A tryptophan sits among the loops of this site on glycine cleavage system protein H from a Spirochaetales bacterium, with nonpolar strand residues and a glutamate-rich helical stretch nearby. The binder is a nanobody (VHH).

Target sequence: MTEKRYTKNGEWASWDRDRVVVGLSRTAVEALGEITFLEPPPVGKHLLPGSPAFTIEAVKAAADFETPVEGTVVLVNEILRAEPELLNADPEGKAWIFAIVDADRGAWESLLDEHAYQDWTSQK

Starting nanobody: QVQLVESGGGLVQAGGSLRLSCAASGFTSSDYYTHWYRQAPGKEREWVAAIKSDGSRIHYADSVKGRFTISRDNAKNTVYLQMNSLKPEDTAVYYCNVEIVHDEGPNDQYWGQGTQVTVSS

Backbone model:
């Protein structure tokens, strides 16, 4: 099991060798409801926290999400174009959204670990 | 060793048709997608179409919807892209990509060498 760390908005990040994989927590997906569309960031784009990285459309909501840490996109889960409902079924596994390189390990270590994220979401 | 071989590219007049093939070998997963991408000179690689390994899911980019058809022949382990009503804007190198689904972590992706499609006016 690869360790995930979380933003307060429910973006998760985990290391896979030299890159960071990014997706949405189950809690964030449940808050959106049934997902109908995702536009992932394009490969090659440099992402900074504080700016939208991808957009999720659901039946009852639409939301922009950010990268948890700075980096350059090298992989995108293209399956989500054809099967966006995979985000509802397996958001922290098969429905990873993109991967980045040149991420800072310290920035990732500053994110919430799983226990801290669970505590954060239970206060709301 | 995973191998993807594209074929069927060539020179064609605007309004014409071509059929691309992607023959796949060297993997055993039954849970994967085959994608077509294209890249014109000086442009970023553009996703074109996808088909799930069991044929149950098919999706197209808006720019090709209604003109291109993706299909697969499982007996030959080959995916096709039928391209009709071709335009000069469709000129590009077309790449086959196989994306193998994993339960955790990033999927494995494999790429072919590409096949050139040139549409003249």
């Amino acid at each position: 099991m690869t360790e995930k760390r979380y933003t307060k908005n429910g973006e998760w990040a985990s290391w896979d060798r030299d890159r960071v994989v990014v997706g949405l927590s189950r809690t964030a997906v449940e808050a959106l409801g049934e997902i109908t569309f995702l536009e992932p960031p394009p490969v090659g784009k440099h992402l900074l926290p504080g700016s939208p990285a991808f957009t999720i459309e659901a039946v009852k909501a639409a939301a922009d999400f950010e990268t948890p840490v700075e980096g350059t996109v090298v992989l995108v889960n293209e399956i989500l174009r054809a099967e966006p409902e995979l985000l509802n079924a397996d958001p922290e596994g098969k429905a990873w959204i993109f991967a980045i390189v040149d991420a800072d390990r310290g920035a990732w270590e500053s994110l919430l670990d799983e226990h801290a994220y669970q505590d954060w979401t239970s206060q709301k | 060793q995973v191998q993807l071989v594209e074929s069927g590219g060539g020179l064609v007049q605007a309004g014409g048709s071509l059929r691309l093939s992607c023959a796949a070998s060297g993997f055993t997963s039954s849970d994967y997608y085959t994608h077509w991408y294209r890249q014109a000179p000086g442009k970023e690689r553009e996703w074109v179409a996808a088909i799930k390994s069991d044929g149950s899911r098919i999706h197209y980019a808006d720019s090709v919807k209604g003109r291109f058809t993706i299909s697969r022949d499982n007996a030959k382990n080959t995916v096709y892209l039928q391209m009709n009503s071709l335009k000069p804007e469709d000129t590009a190198v077309y790449y086959c990509n196989v994306e193998i689904v994993h339960d955790e972590g990033p999927n494995d992706q494999y790429w072919g060498q590409g096949t050139q499609v040139t549409v003249s006016s």

Every structure and outcome here is a computed prediction, with nothing measured at the bench. Numbering runs sequentially along each chain rather than following an antibody scheme. Each step makes one mutation in the current lead, meaning the best design so far, and is judged against it.

The first step, N107P in CDR3, is predicted to diminish binding. Neither the starting nanobody nor the mutant can be placed reliably on the target, so there are no contacts to explain why. N107 stays.

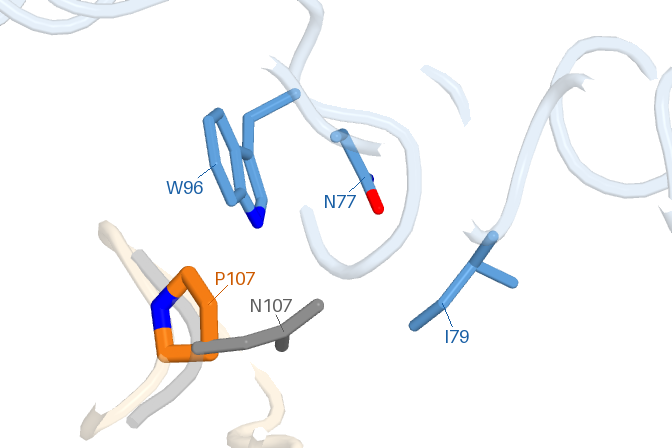
N107P, with the old side chain in gray, the new one in orange, and target N77, I79 and W96 in blue. In every panel, a dashed line is a polar contact in that particular model; some don't hold up in repeat predictions, and the text doesn't count them.

In CDR2, R57Y is expected to diminish binding. It trades a flexible positive side chain for a neutral aromatic one, which might suit an acidic target less well, but the binding position is uncertain both before and after.

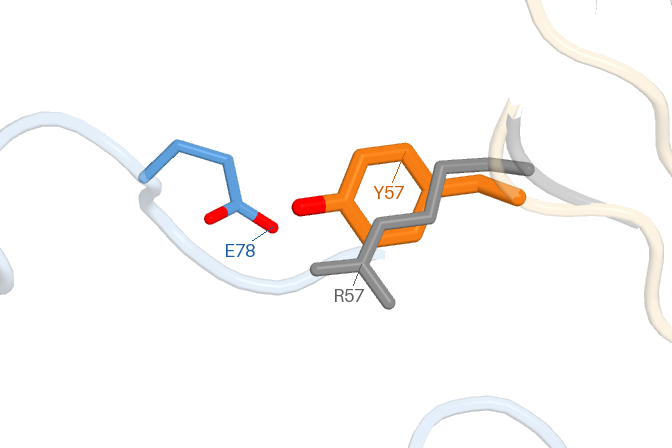
R57Y near target E78, with the old binder superimposed on the new pose.

R57L tries leucine at the same position, and predicted binding diminishes. There is still no dependable pose. Both replacements remove a positive charge, a possible common cause, and the starting design remains the current lead.

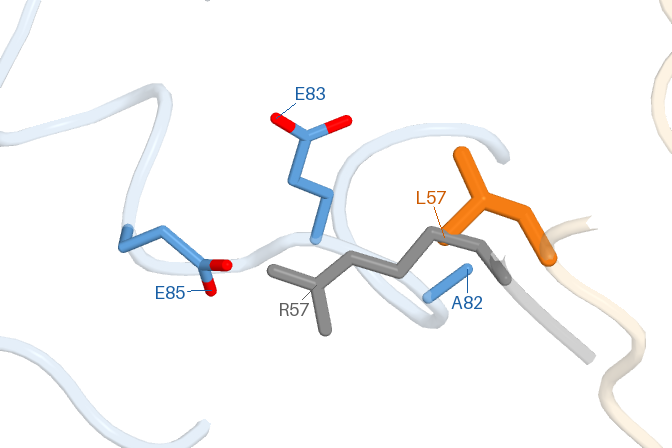
R57L beside target A82, E83 and E85.

Reversing a CDR3 charge with D103R is predicted to diminish binding. With neither version settling convincingly on the target, the cause is unclear, and the aspartate is retained.

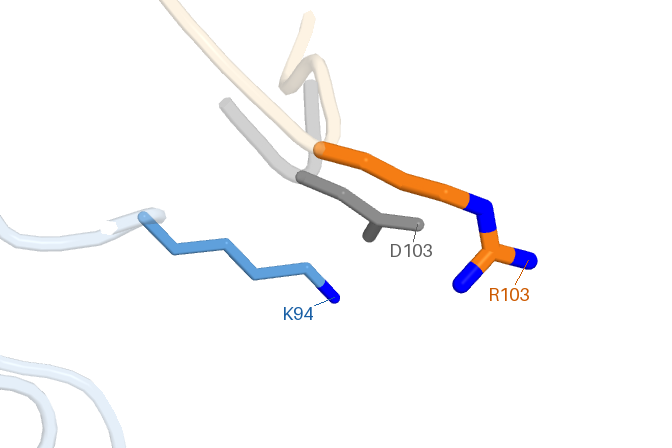
D103R shown with target K94.

Q109K, toward the end of CDR3, is predicted to boost binding. The nanobody now has a credible pose, in which its K109 lies against target L75 and hydrogen-bonds to the backbone of target V76. Lysine plausibly fits because its hydrocarbon stem can cover a leucine while its polar groups remain available for hydrogen bonding. This mutant becomes the current lead.

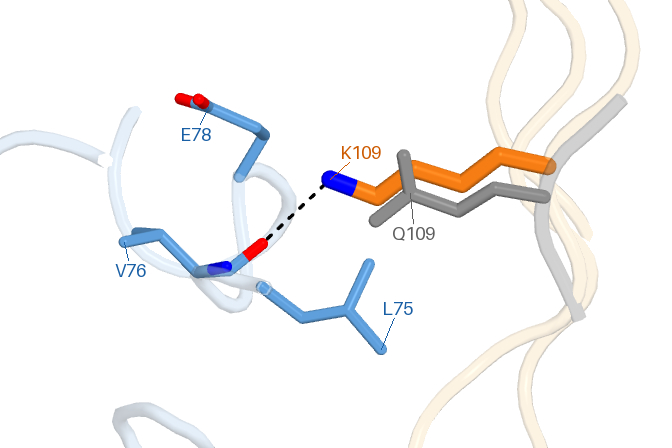
Q109K alongside target L75, V76 and E78.

With Y33S in CDR1, modelled binding diminishes sharply. The lead's tyrosine rests against target I79 and A82 and hydrogen-bonds to target E83. Serine keeps a hydroxyl, but it lacks the ring that provides both reach and nonpolar surface. That probably explains why the mutant loses its well-defined pose, and Y33 is kept.

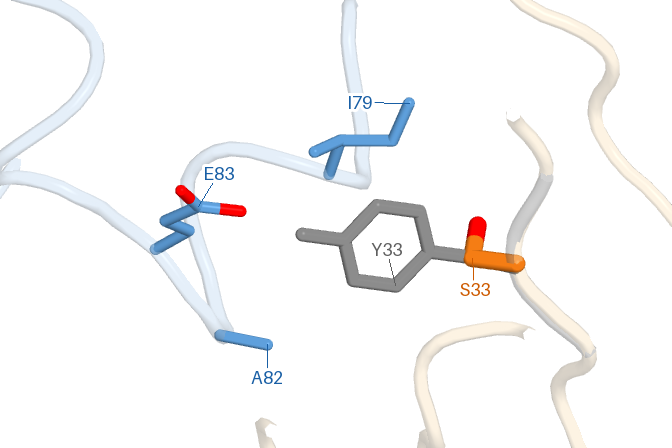
Y33S with target I79, A82 and E83, the variant overlaid on the earlier design's pose.

E99L in CDR3 is predicted to diminish binding greatly. The binder's glutamate fits against target E78 and I79 and hydrogen-bonds to the backbone of both, whereas the leucine mutant cannot be positioned with confidence. An acid next to a target glutamate may look like a liability, but a carboxylate can accept hydrogen bonds from backbone amides. Leucine's side chain cannot, which is the likely problem, so E99 stays.

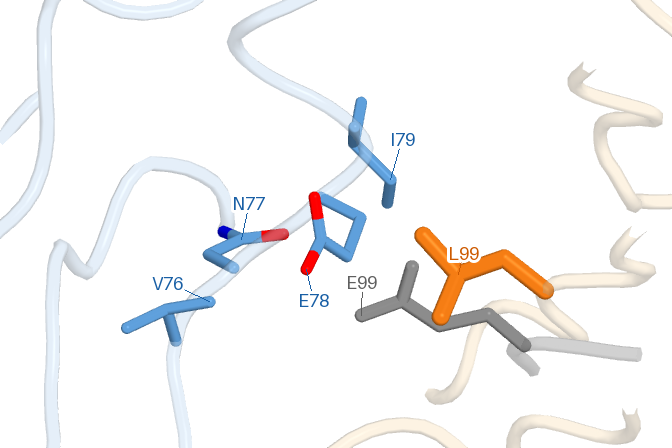
E99L next to target V76, N77, E78 and I79.

The CDR2 mutation H59W strongly diminishes predicted binding. Histidine sits against target R81 and A82, and with tryptophan the pose becomes unreliable. The larger ring system may simply not fit beside the helix. The mutation is dropped.

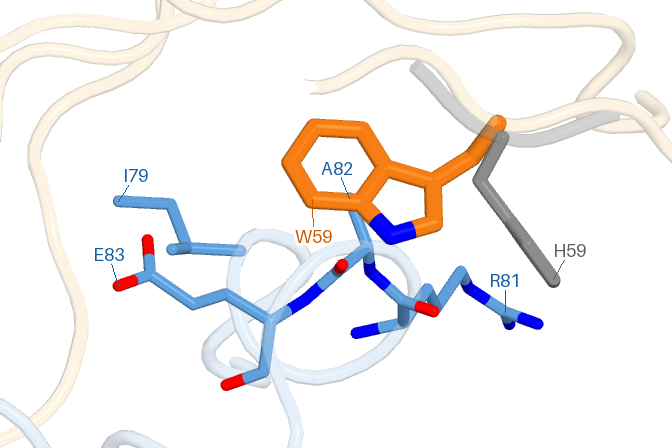
H59W with target I79, R81, A82 and E83, the variant superimposed on the earlier design's pose.

Also in CDR2, K52D is expected to diminish binding by a wide margin. The lead's K52 forms a salt bridge with target E83, while the mutant has no trustworthy placement. Aspartate would remove that attraction and bring two negative charges close together, a reasonable explanation for the loss. The lysine remains.

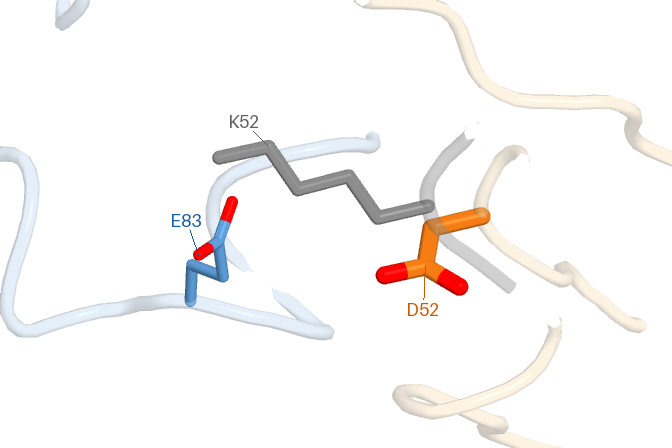
K52D shown with target E83.

Back in CDR3, N107R is predicted to diminish binding. In the current lead, the asparagine hydrogen-bonds to target N77 and leans on the site's tryptophan, W96. Arginine leaves the pose uncertain, perhaps because it is too long for a spot that holds a compact amide, and it is not adopted.

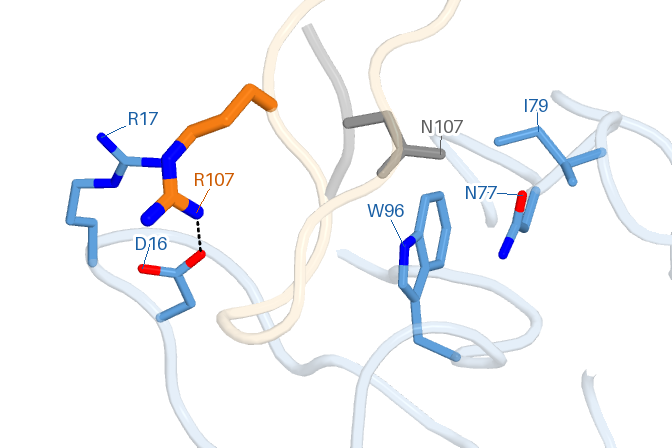
N107R among target D16, R17, N77, I79 and W96.

Shortening a CDR3 acid with E104D boosts predicted binding. The glutamate only grazes target M1, T2 and G93, and the aspartate just brushes M1, so the contacts do not account for the gain. E104D joins Q109K in the current lead.

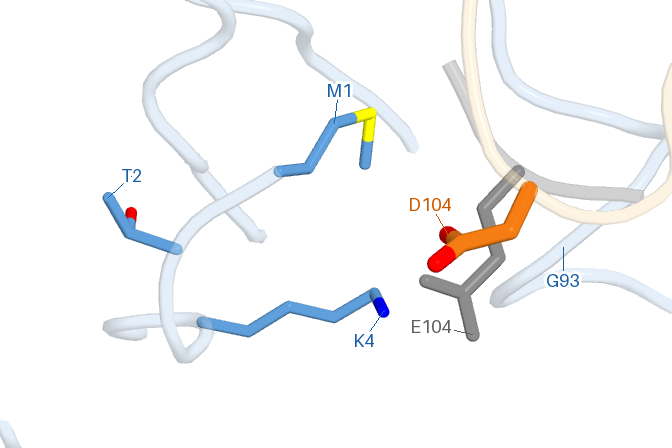
E104D near target M1, T2, K4 and G93.

When the CDR3 mutation is N107S, binding is predicted to diminish. Serine loses the hydrogen bond to target N77 and makes only glancing contact with target W96, although the binder's D104 now settles against target M1. Proline, arginine and serine have all fallen short here, suggesting that asparagine has the particular length and polarity to reach both partners. It stays in place.

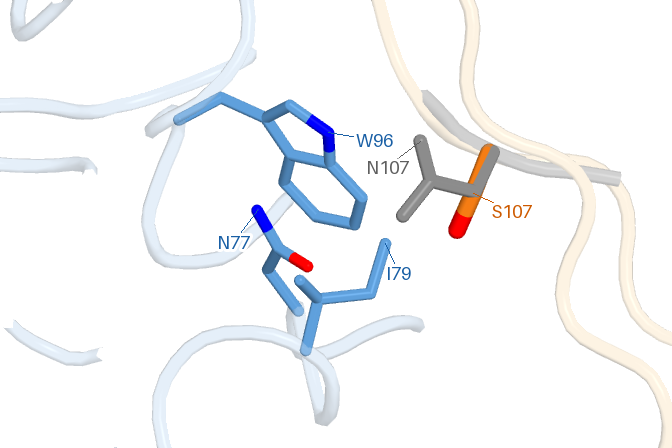
N107S beside target N77, I79 and W96.

One residue earlier, P106F is predicted to diminish binding severely. The proline nestles against target D16, V21, L75 and W96, a largely nonpolar patch, and the phenylalanine mutant has no convincing pose. Being hydrophobic is evidently not enough. Proline's small ring and its restraint on the backbone may both matter, though this step cannot separate them. The lead keeps P106.

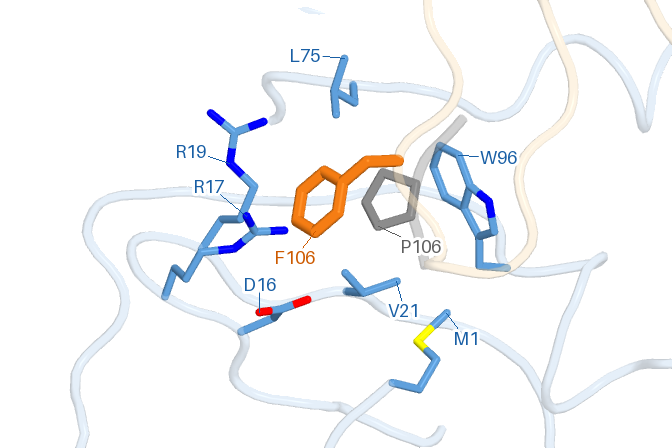
P106F with target residues including D16, V21, L75 and W96.

A50T in CDR2 greatly diminishes computed binding. Alanine and threonine each make only marginal contact with target A82, and the binder's framework Y37 even gains a hydrogen bond to target E78. These contacts leave the loss unexplained. A branched side chain might disturb neighbouring binder residues, but that is a guess. A50 is retained.

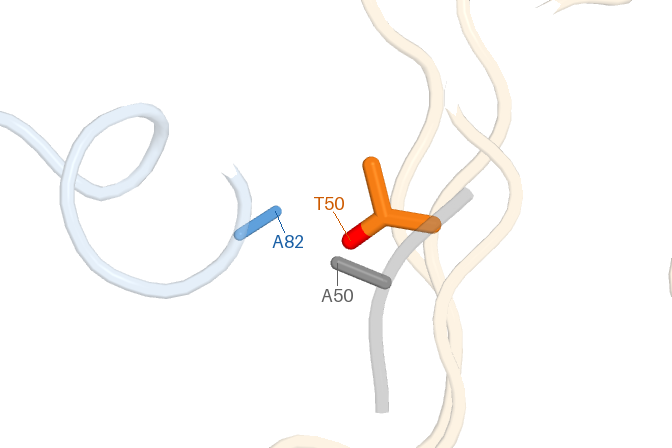
A50T shown with target A82.

The CDR2 mutation R57K is predicted to boost binding. Lysine preserves arginine's salt bridge with target E85 and also lies against target E83. Elsewhere, the binder's D104 gains a hydrogen bond to the backbone of target M1, while its D103 loses a salt bridge with target K94, so the effect may not be purely local. Together with the tyrosine and leucine results on the starting design, this suggests a preference for a positive charge, with the slimmer lysine fitting better. R57K is carried into the current lead.

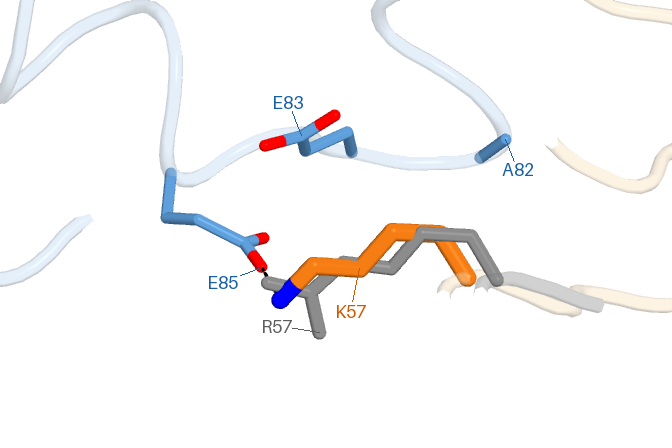
R57K alongside target A82, E83 and E85.

G105Y in CDR3 is expected to diminish binding substantially. Glycine only skims target M1 and W96, whereas tyrosine hydrogen-bonds to target R19 and presses against target V21, L75, W96 and A99. The binder's V101 also gains contact with target I79, but its P106 loses contact with target V21. The added contacts do not explain such a drop. Tyrosine may compete with the proline for the same patch, or the loop may need glycine's backbone freedom. G105 stays.

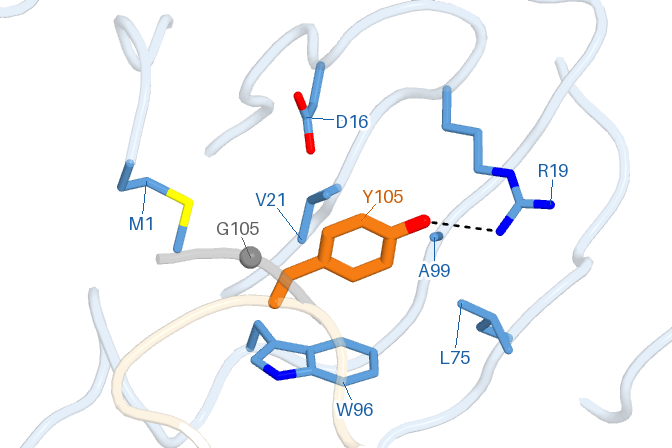
G105Y with target residues including R19, V21, L75, W96 and A99.

The best design overall carries R57K, E104D and Q109K. It is predicted to bind far better than the starting nanobody, with moderate confidence in the modelled interface.

Final nanobody: QVQLVESGGGLVQAGGSLRLSCAASGFTSSDYYTHWYRQAPGKEREWVAAIKSDGSKIHYADSVKGRFTISRDNAKNTVYLQMNSLKPEDTAVYYCNVEIVHDDGPNDKYWGQGTQVTVSS

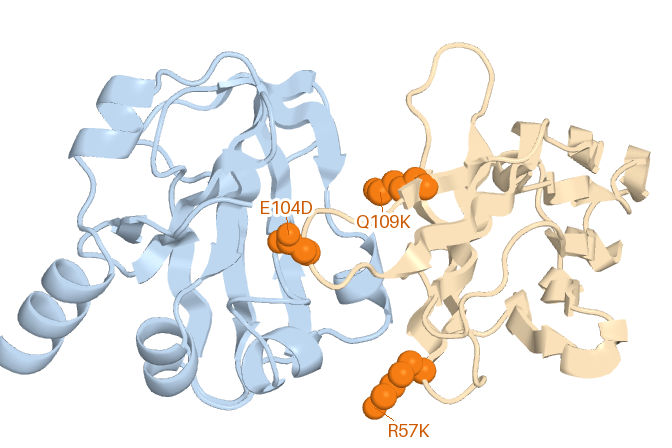
The whole final complex, with the target in pale blue, the binder in pale orange, and the side chains changed by R57K, E104D and Q109K as orange spheres.

Along the target's acidic helical stretch, the predictions favor lysines at binder positions 52 and 57 to pair with target E83 and E85. They also favor a tyrosine at 33 to cover target I79 and A82 while reaching E83, and a glutamate at 99 to engage the backbone of target E78 and I79. Histidine is preferred to tryptophan at binder position 59, and alanine to threonine at 50. In the final model, binder H35 and Y37 also meet target E78, binder W47 meets target R81, and binder D31 and V101 meet target K94, but none of these positions is tested by mutation.

Around target W96 and L75, the predictions favor a compact CDR3 tip, with aspartate at 104, glycine at 105, proline at 106 on the nonpolar patch, and asparagine at 107 reaching target N77 and W96. A lysine at 109 adds packing and a hydrogen bond to the target's backbone. The predictions argue against removing the CDR2 positive charges, giving up side chains that both pack and hydrogen-bond, and putting bulky aromatics at binder positions 59, 105 or 106, even when a larger residue appears to touch more of the target.